User: How does a small helical protein grip a surface that mixes charged side chains with exposed hydrophobic ones? The target is an archaeal DUF4258 domain-containing protein, and the starting design is an 80-residue minibinder.

Target: MKTVYSDHALKRMKQRGITELEIQHVLSHPSYVKKSFEGRKEAVGNIQNRTIKVVFFETENYIKVVTLI

Starting binder: SNYTFSEMLKRFSDAWDEMVRIAANGGTVDQLRRVFDSLEADARAFMRARPGAAEVIQDELNASRENFEQRVAIVRAQNQ

Co-folded model of the target and the binder:
Amino acid sequence: MKTVYSDHALKRMKQRGITELEIQHVLSHPSYVKKSFEGRKEAVGNIQNRTIKVVFFETENYIKVVTLI
Amino acid sequence: SNYTFSEMLKRFSDAWDEMVRIAANGGTVDQLRRVFDSLEADARAFMRARPGAAEVIQDELNASRENFEQRVAIVRAQNQ
Repeated sequence: MKTVYSDHALKRMKQRGITELEIQHVLSHPSYVKKSFEGRKEAVGNIQNRTIKVVFFETENYIKVVTLI
Repeated sequence: SNYTFSEMLKRFSDAWDEMVRIAANGGTVDQLRRVFDSLEADARAFMRARPGAAEVIQDELNASRENFEQRVAIVRAQNQ
């Protein structure tokens, strides 16, 4: 499944030194996923002893990463 | 004006870059504070208008506060 990143998500990744591979790992192997607002979801996982929340939504063929916290 | 959710996230991204630029270019704590305070006001107005997104926006605001604090520390170290 393809993953598309918003401009904000890309900037947040640069700020925190988080790679696309690490985000894809959290999306594929989250500790848990919860519903968020307006059809979005949050995938929560750990990267290098940090808890990372990935806010995303899914379409039939794409995941769009909206932001990460 | 009122932001969509995507426009609010761009507002956060633009403010982040501006705070980094101020600190990198010999700016002042007052300049940084004005940028952050304006962002916080916009974010809180957005949260009031769109309470369903408030948790995510609060998390974004917390991250921006951390950046603000880091930029302030840089500016203060430059002035020592």

Reply: It has to cover the hydrophobic groups while finding partners for any polar groups it takes out of water. The target's helical side presents H8, K11, R12, Q15 and R16, while its strands present F37, V66 and I69 among polar residues. The binder meets them with helices 1 and 3. All structures and binding effects here are predictions, with no binder made or tested. Each candidate builds on the best design so far, called the template.

User: What happens with F12L and S13L in helix 1, plus G52K in helix 3?

Reply: This candidate is less likely to bind, by the model. In the template, S13 rests against target K11, while F12 and G52 graze target H8 and F37, respectively. The candidate has no reliable pose, so the cause is unclear.

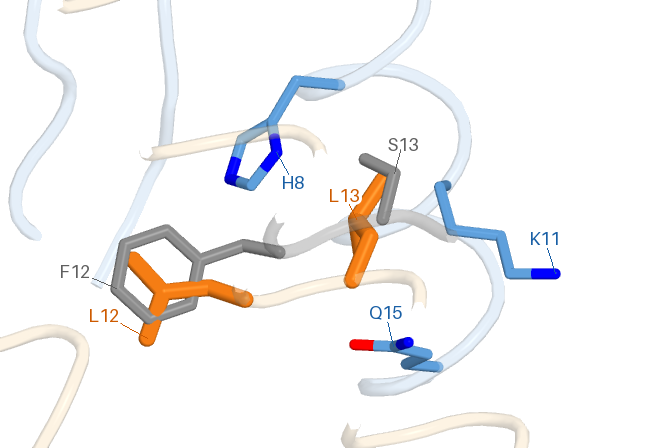
S13L and F12L near target H8, K11 and Q15, with old side chains gray, new ones orange and target residues blue. The close-ups each come from a single predicted structure, whose polar contacts are dashed; the text follows the consensus of the predictions, so the two can differ.

User: What about L9H in helix 1, with D59Q and A63Q in helix 3?

Reply: They are predicted to impair binding severely. L9 lies against target H8 and V66, D59 forms a salt bridge with target K53, and A63 brushes target R12. The new arrangement is uncertain, but losing a hydrophobic side chain and a charge pair could both matter.

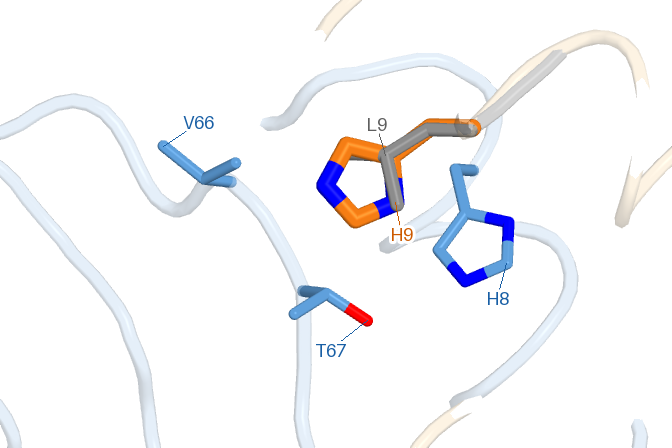
L9H overlaid on the template's pose, beside target H8, V66 and T67.

User: And F5R, W16F and A53I?

Reply: Binding becomes far less likely, by the model. F5 in helix 1 and A53 in helix 3 both touch target F37, while W16 in helix 1 covers target R12 and Q15. No dependable pose emerges, though arginine plausibly suits the hydrophobic patch poorly.

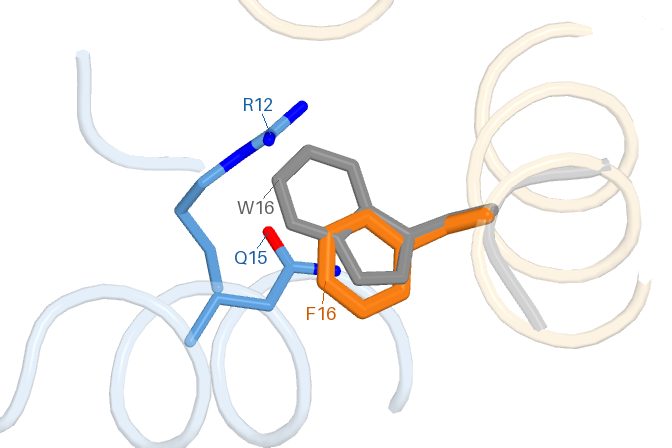
W16F overlaid on the template's pose, beside target R12 and Q15.

User: How do L9V, F12Y and A53L fare?

Reply: Predicted binding is about unchanged, so the template stays. The shorter V9 still touches target H8 but loses the backbone hydrogen bond to it and the contact with target V66. Y12 finds no steady partner, and L53 meets target F37 as alanine does. These conservative substitutions seem tolerated together.

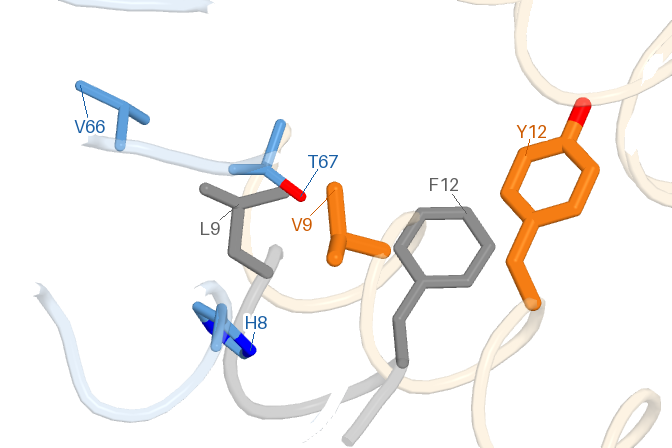
L9V and F12Y near target H8, V66 and T67.

User: What do F5W, G52V and A63F do?

Reply: The model makes this candidate much less likely to bind. F5 nestles against target F37 and V66, while G52 and A63 only skim the target. Every replacement is larger, so crowding is possible, but there is no trustworthy pose to confirm it.

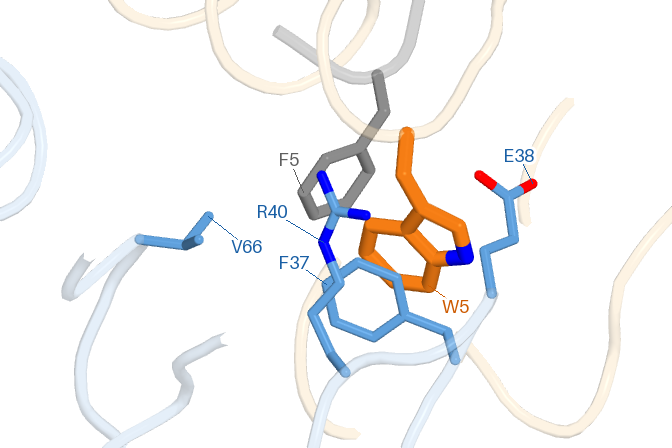
F5W near target F37, R40 and V66.

User: What about F5Y, with E55H and N67D in helix 3?

Reply: These are predicted to improve binding, and the candidate becomes the template. Y5 keeps target F37 and V66 and adds R40. E55 pairs with target K34 but sits near the like charge of target E42, whereas H55 hydrogen-bonds to target S36 and E42. D67 forms a salt bridge with target R12, where asparagine has no steady partner. Better charge matching may explain the gain, though no substitution is isolated.

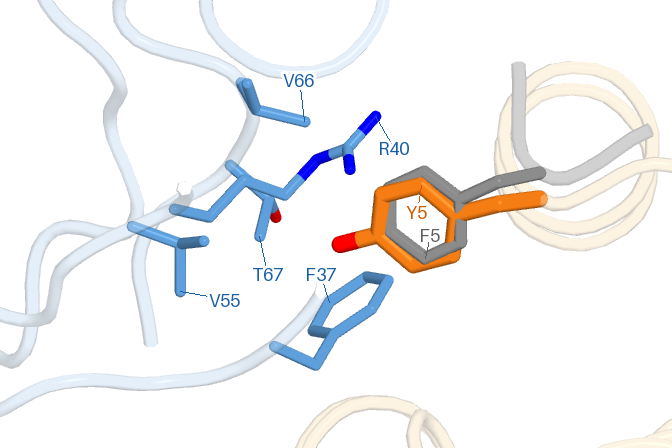
F5Y near target F37, R40 and V66.

User: And R71Q alone, in helix 3?

Reply: It makes binding more likely, by the model, and is carried into the template. Neither side chain touches the target steadily, so contacts do not explain this. Removing a positive charge may ease the approach to the target's basic helix.

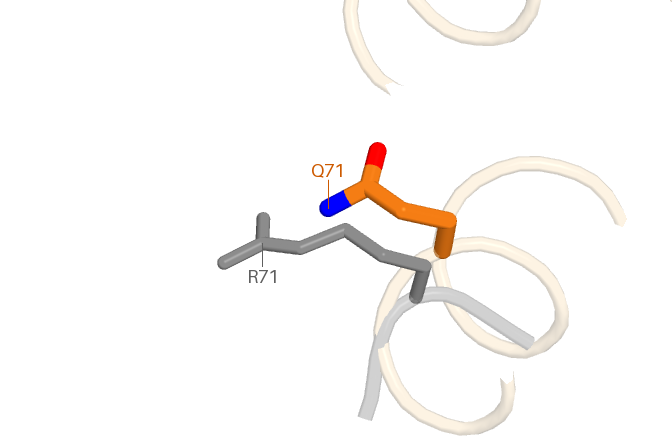
R71Q, with no target residue close enough to draw.

User: How about F12R, S13F and A53S?

Reply: A large impairment of binding is predicted. In this template, S13 hydrogen-bonds to target H8, F12 grazes the same residue, and A53 touches target F37. The candidate cannot be placed reliably, but losing serine's hydroxyl and adding positive charge near a basic surface may both hurt.

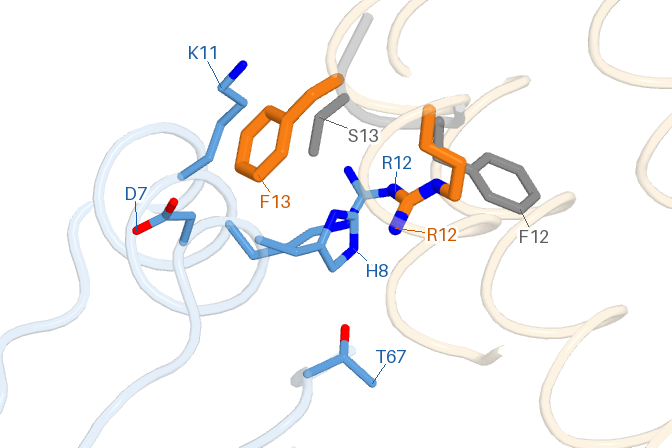
S13F and F12R overlaid on the template's pose, near target H8, K11 and R12.

User: What follows from W16D, D17Y and G52V?

Reply: The candidate is far less likely to bind, by the model. W16 lies against target K11 and Q15, its neighbor D17 pairs with that lysine, and G52 skims the strands. The new pose is unresolved, though removing both the broad ring and the acid at 17 probably loosens helix 1's hold.

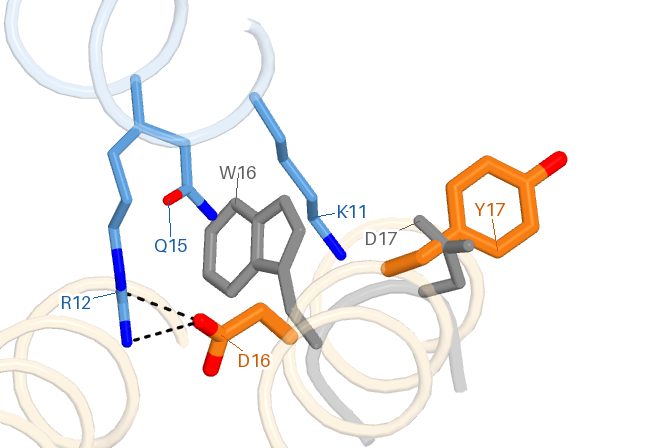
W16D and D17Y near target K11, R12 and Q15.

User: And Y5R, V56I and D67E?

Reply: Together they are predicted to impair binding sharply. Y5 and helix 3's V56 cover target F37, while D67 bridges target R12 and R16. No convincing pose forms. Arginine at 5 is again a suspect, although the two subtler substitutions could also disturb the fit.

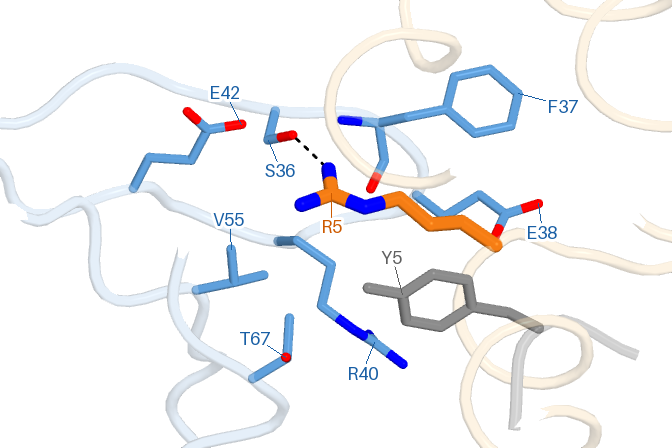
Y5R near target F37, E38 and R40.

User: What does E60N do by itself?

Reply: By the model, it makes binding far less likely. From helix 3, E60 hydrogen-bonds to target H8 and T67, forms a salt bridge with target R12 and touches target I69. Asparagine is shorter and neutral, so it probably cannot link the target's helix and strand, though its placement is uncertain.

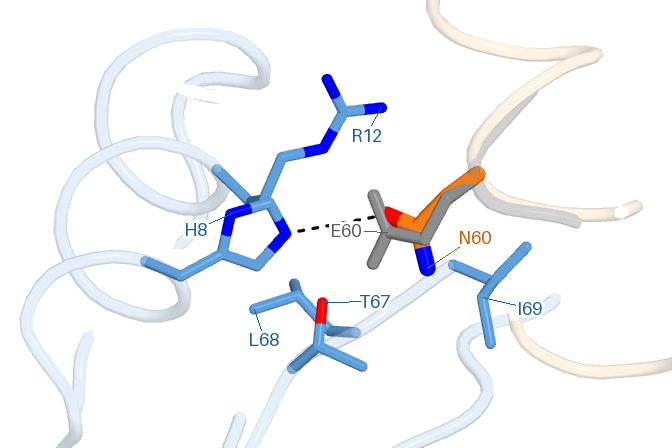
E60N near target H8, R12, T67 and I69.

User: What if E60N comes with A53W and V56F?

Reply: That combination is predicted to impair binding. W53 keeps target F37 and adds a hydrogen bond to target E38, while F56 reaches beyond target F37 to V55, T67 and I69. N60 retains only target I69. The loss is milder than with E60N alone, suggesting that the aromatic pair partly compensates.

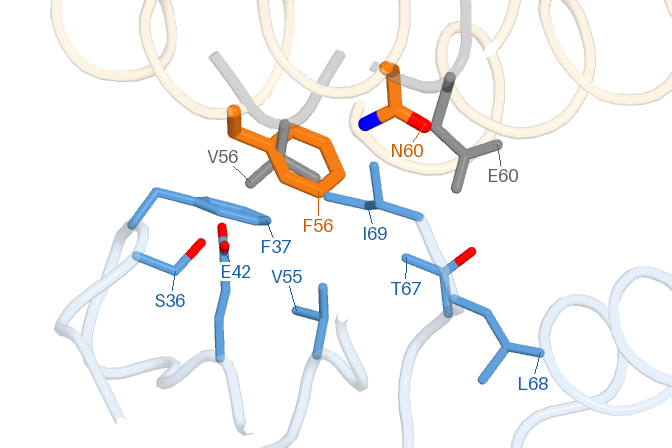
V56F and E60N near target F37, V55, T67 and I69.

User: How do D17N, H55S and D59L fare?

Reply: They leave the binder much less likely to bind, by the model. N17 trades the salt bridge with target K11 for a hydrogen bond. L59 touches target K53 and I69 but cannot pair charges, and S55 loses target S36 and E42. The combined polar losses probably account for it.

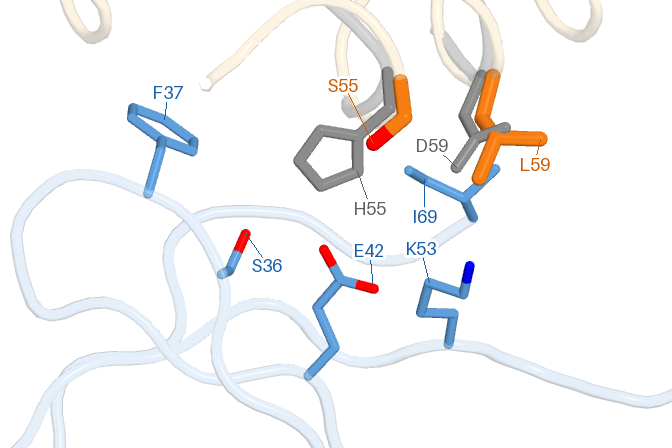
D59L and H55S near target S36, E42, K53 and I69.

User: And E60V alone?

Reply: It is predicted to impair binding greatly. Valine keeps the contact with target I69 but gives up target H8, R12 and T67. Binder L9 and S13 also lose their hydrogen bonds to target H8, suggesting that glutamate organizes a wider network.

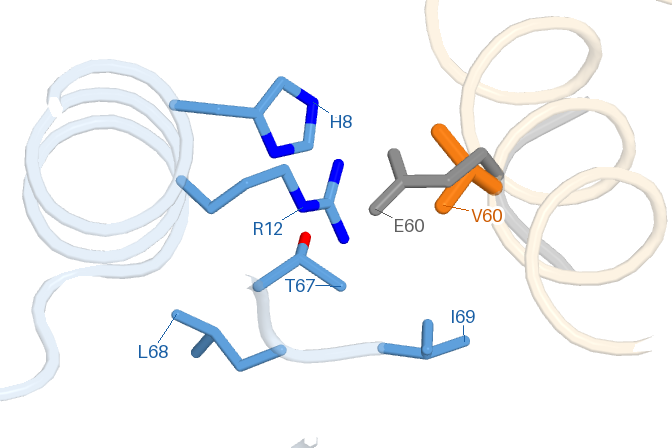
E60V near target H8, R12, T67 and I69.

User: What about L9V, E60Y and A63L?

Reply: Binding is far less likely, by the model. L9 contacts target H8, and A63 sits just within reach of target R12, R16 and I69. The candidate lacks a credible pose, but the single substitutions at 60 suggest that losing glutamate could be enough.

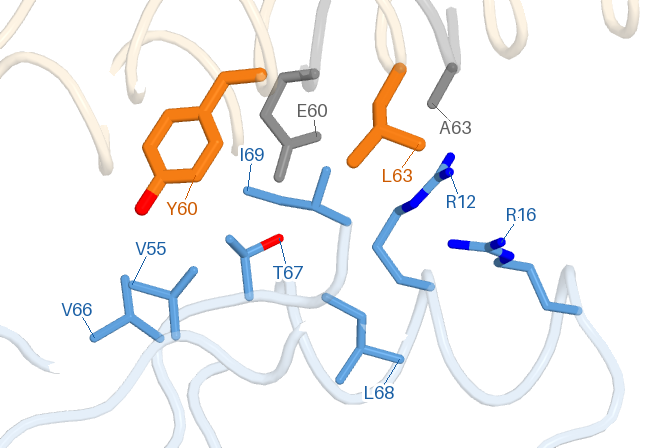
E60Y and A63L near target R12, R16, T67 and I69.

User: What comes of D17K, with D59E and S64E in helix 3?

Reply: The set is predicted to impair binding. E59 preserves the contacts with target K53 and I69, and E64 turns a hydrogen bond with target R12 into a salt bridge. K17, however, loses the pairing with target K11, making that charge reversal the likeliest cause.

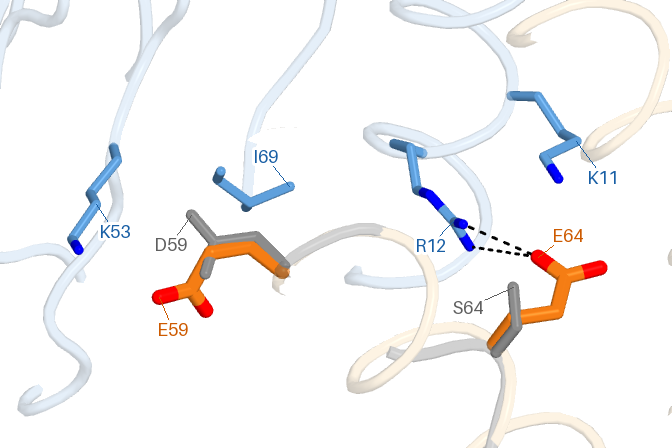
D59E and S64E near target R12, K53 and I69.

User: And Y5I, S13Y and H55D?

Reply: The model rates this candidate much less likely to bind. I5 keeps target F37 but loses R40 and V66, and Y13 loses the hydrogen bond to target H8. D55 has no steady partner, perhaps because target E42 repels it. Binder D17 also loses its salt bridge, so the damage may be shared.

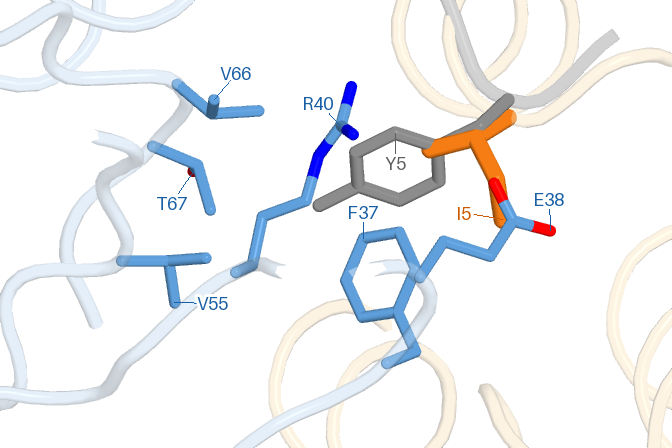
Y5I near target F37, R40 and V66.

User: What about Y5F, S13D and A63D?

Reply: They are predicted to improve binding greatly, and this candidate becomes the template. F5 gives up target R40 but holds F37 and V66. D13 keeps a hydrogen bond to target H8 and lies against target K11. D63 replaces alanine's glancing contacts with a salt bridge to target R16, and binder D67 gains a hydrogen bond to target Q15. The added acids plausibly complement the basic helix, though their separate effects are unknown.

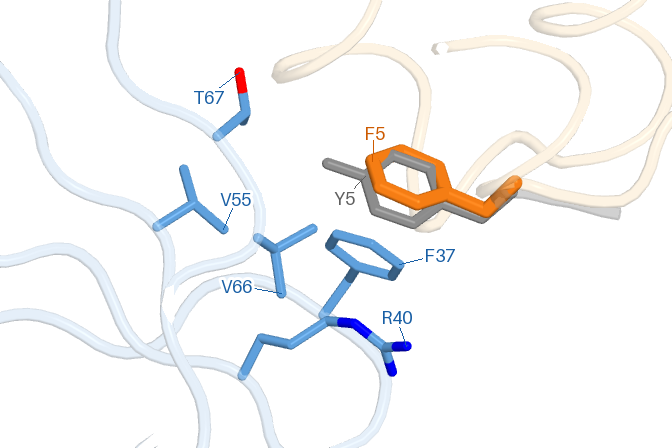
Y5F near target F37, R40 and V66.

User: Which design comes out best overall?

Reply: This latest template, which is far more likely to bind than the start, by the model, and has a confidently predicted interface. It carries S13D, E55H, A63D, N67D and R71Q, with position 5 back to phenylalanine.

Final binder: SNYTFSEMLKRFDDAWDEMVRIAANGGTVDQLRRVFDSLEADARAFMRARPGAAHVIQDELNDSREDFEQQVAIVRAQNQ

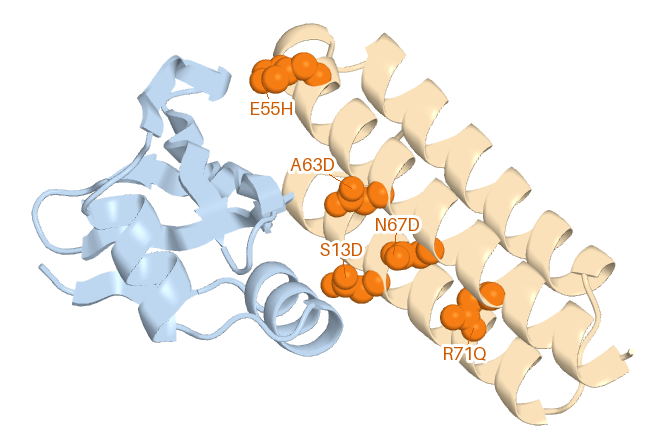
The whole final complex, with the target pale blue, the binder pale orange and side chains that differ from the start as orange spheres.

User: What does this target want from a binder?

Reply: The predictions favor acids facing its basic helix. The clearest case is binder E60, which links target H8, R12 and T67. Around it, D13 and D17 meet target H8 and K11, while D63 and D67 engage target R16 and R12, and W16 rests on target Q15. Away from direct contact, glutamine is favored over arginine at 71.

On the strands, the predictions favor phenylalanine or tyrosine at binder position 5 and nonpolar side chains at 53 and 56 around target F37. They also favor an acid at 59 for target K53, and histidine at 55 for target S36 and E42. These preferences come from grouped substitutions, so they are less certain.

The predictions argue most directly against replacing E60. More tentatively, they disfavor arginine at 5, bulky residues at 13, and removing the negative charge at 17 or 59.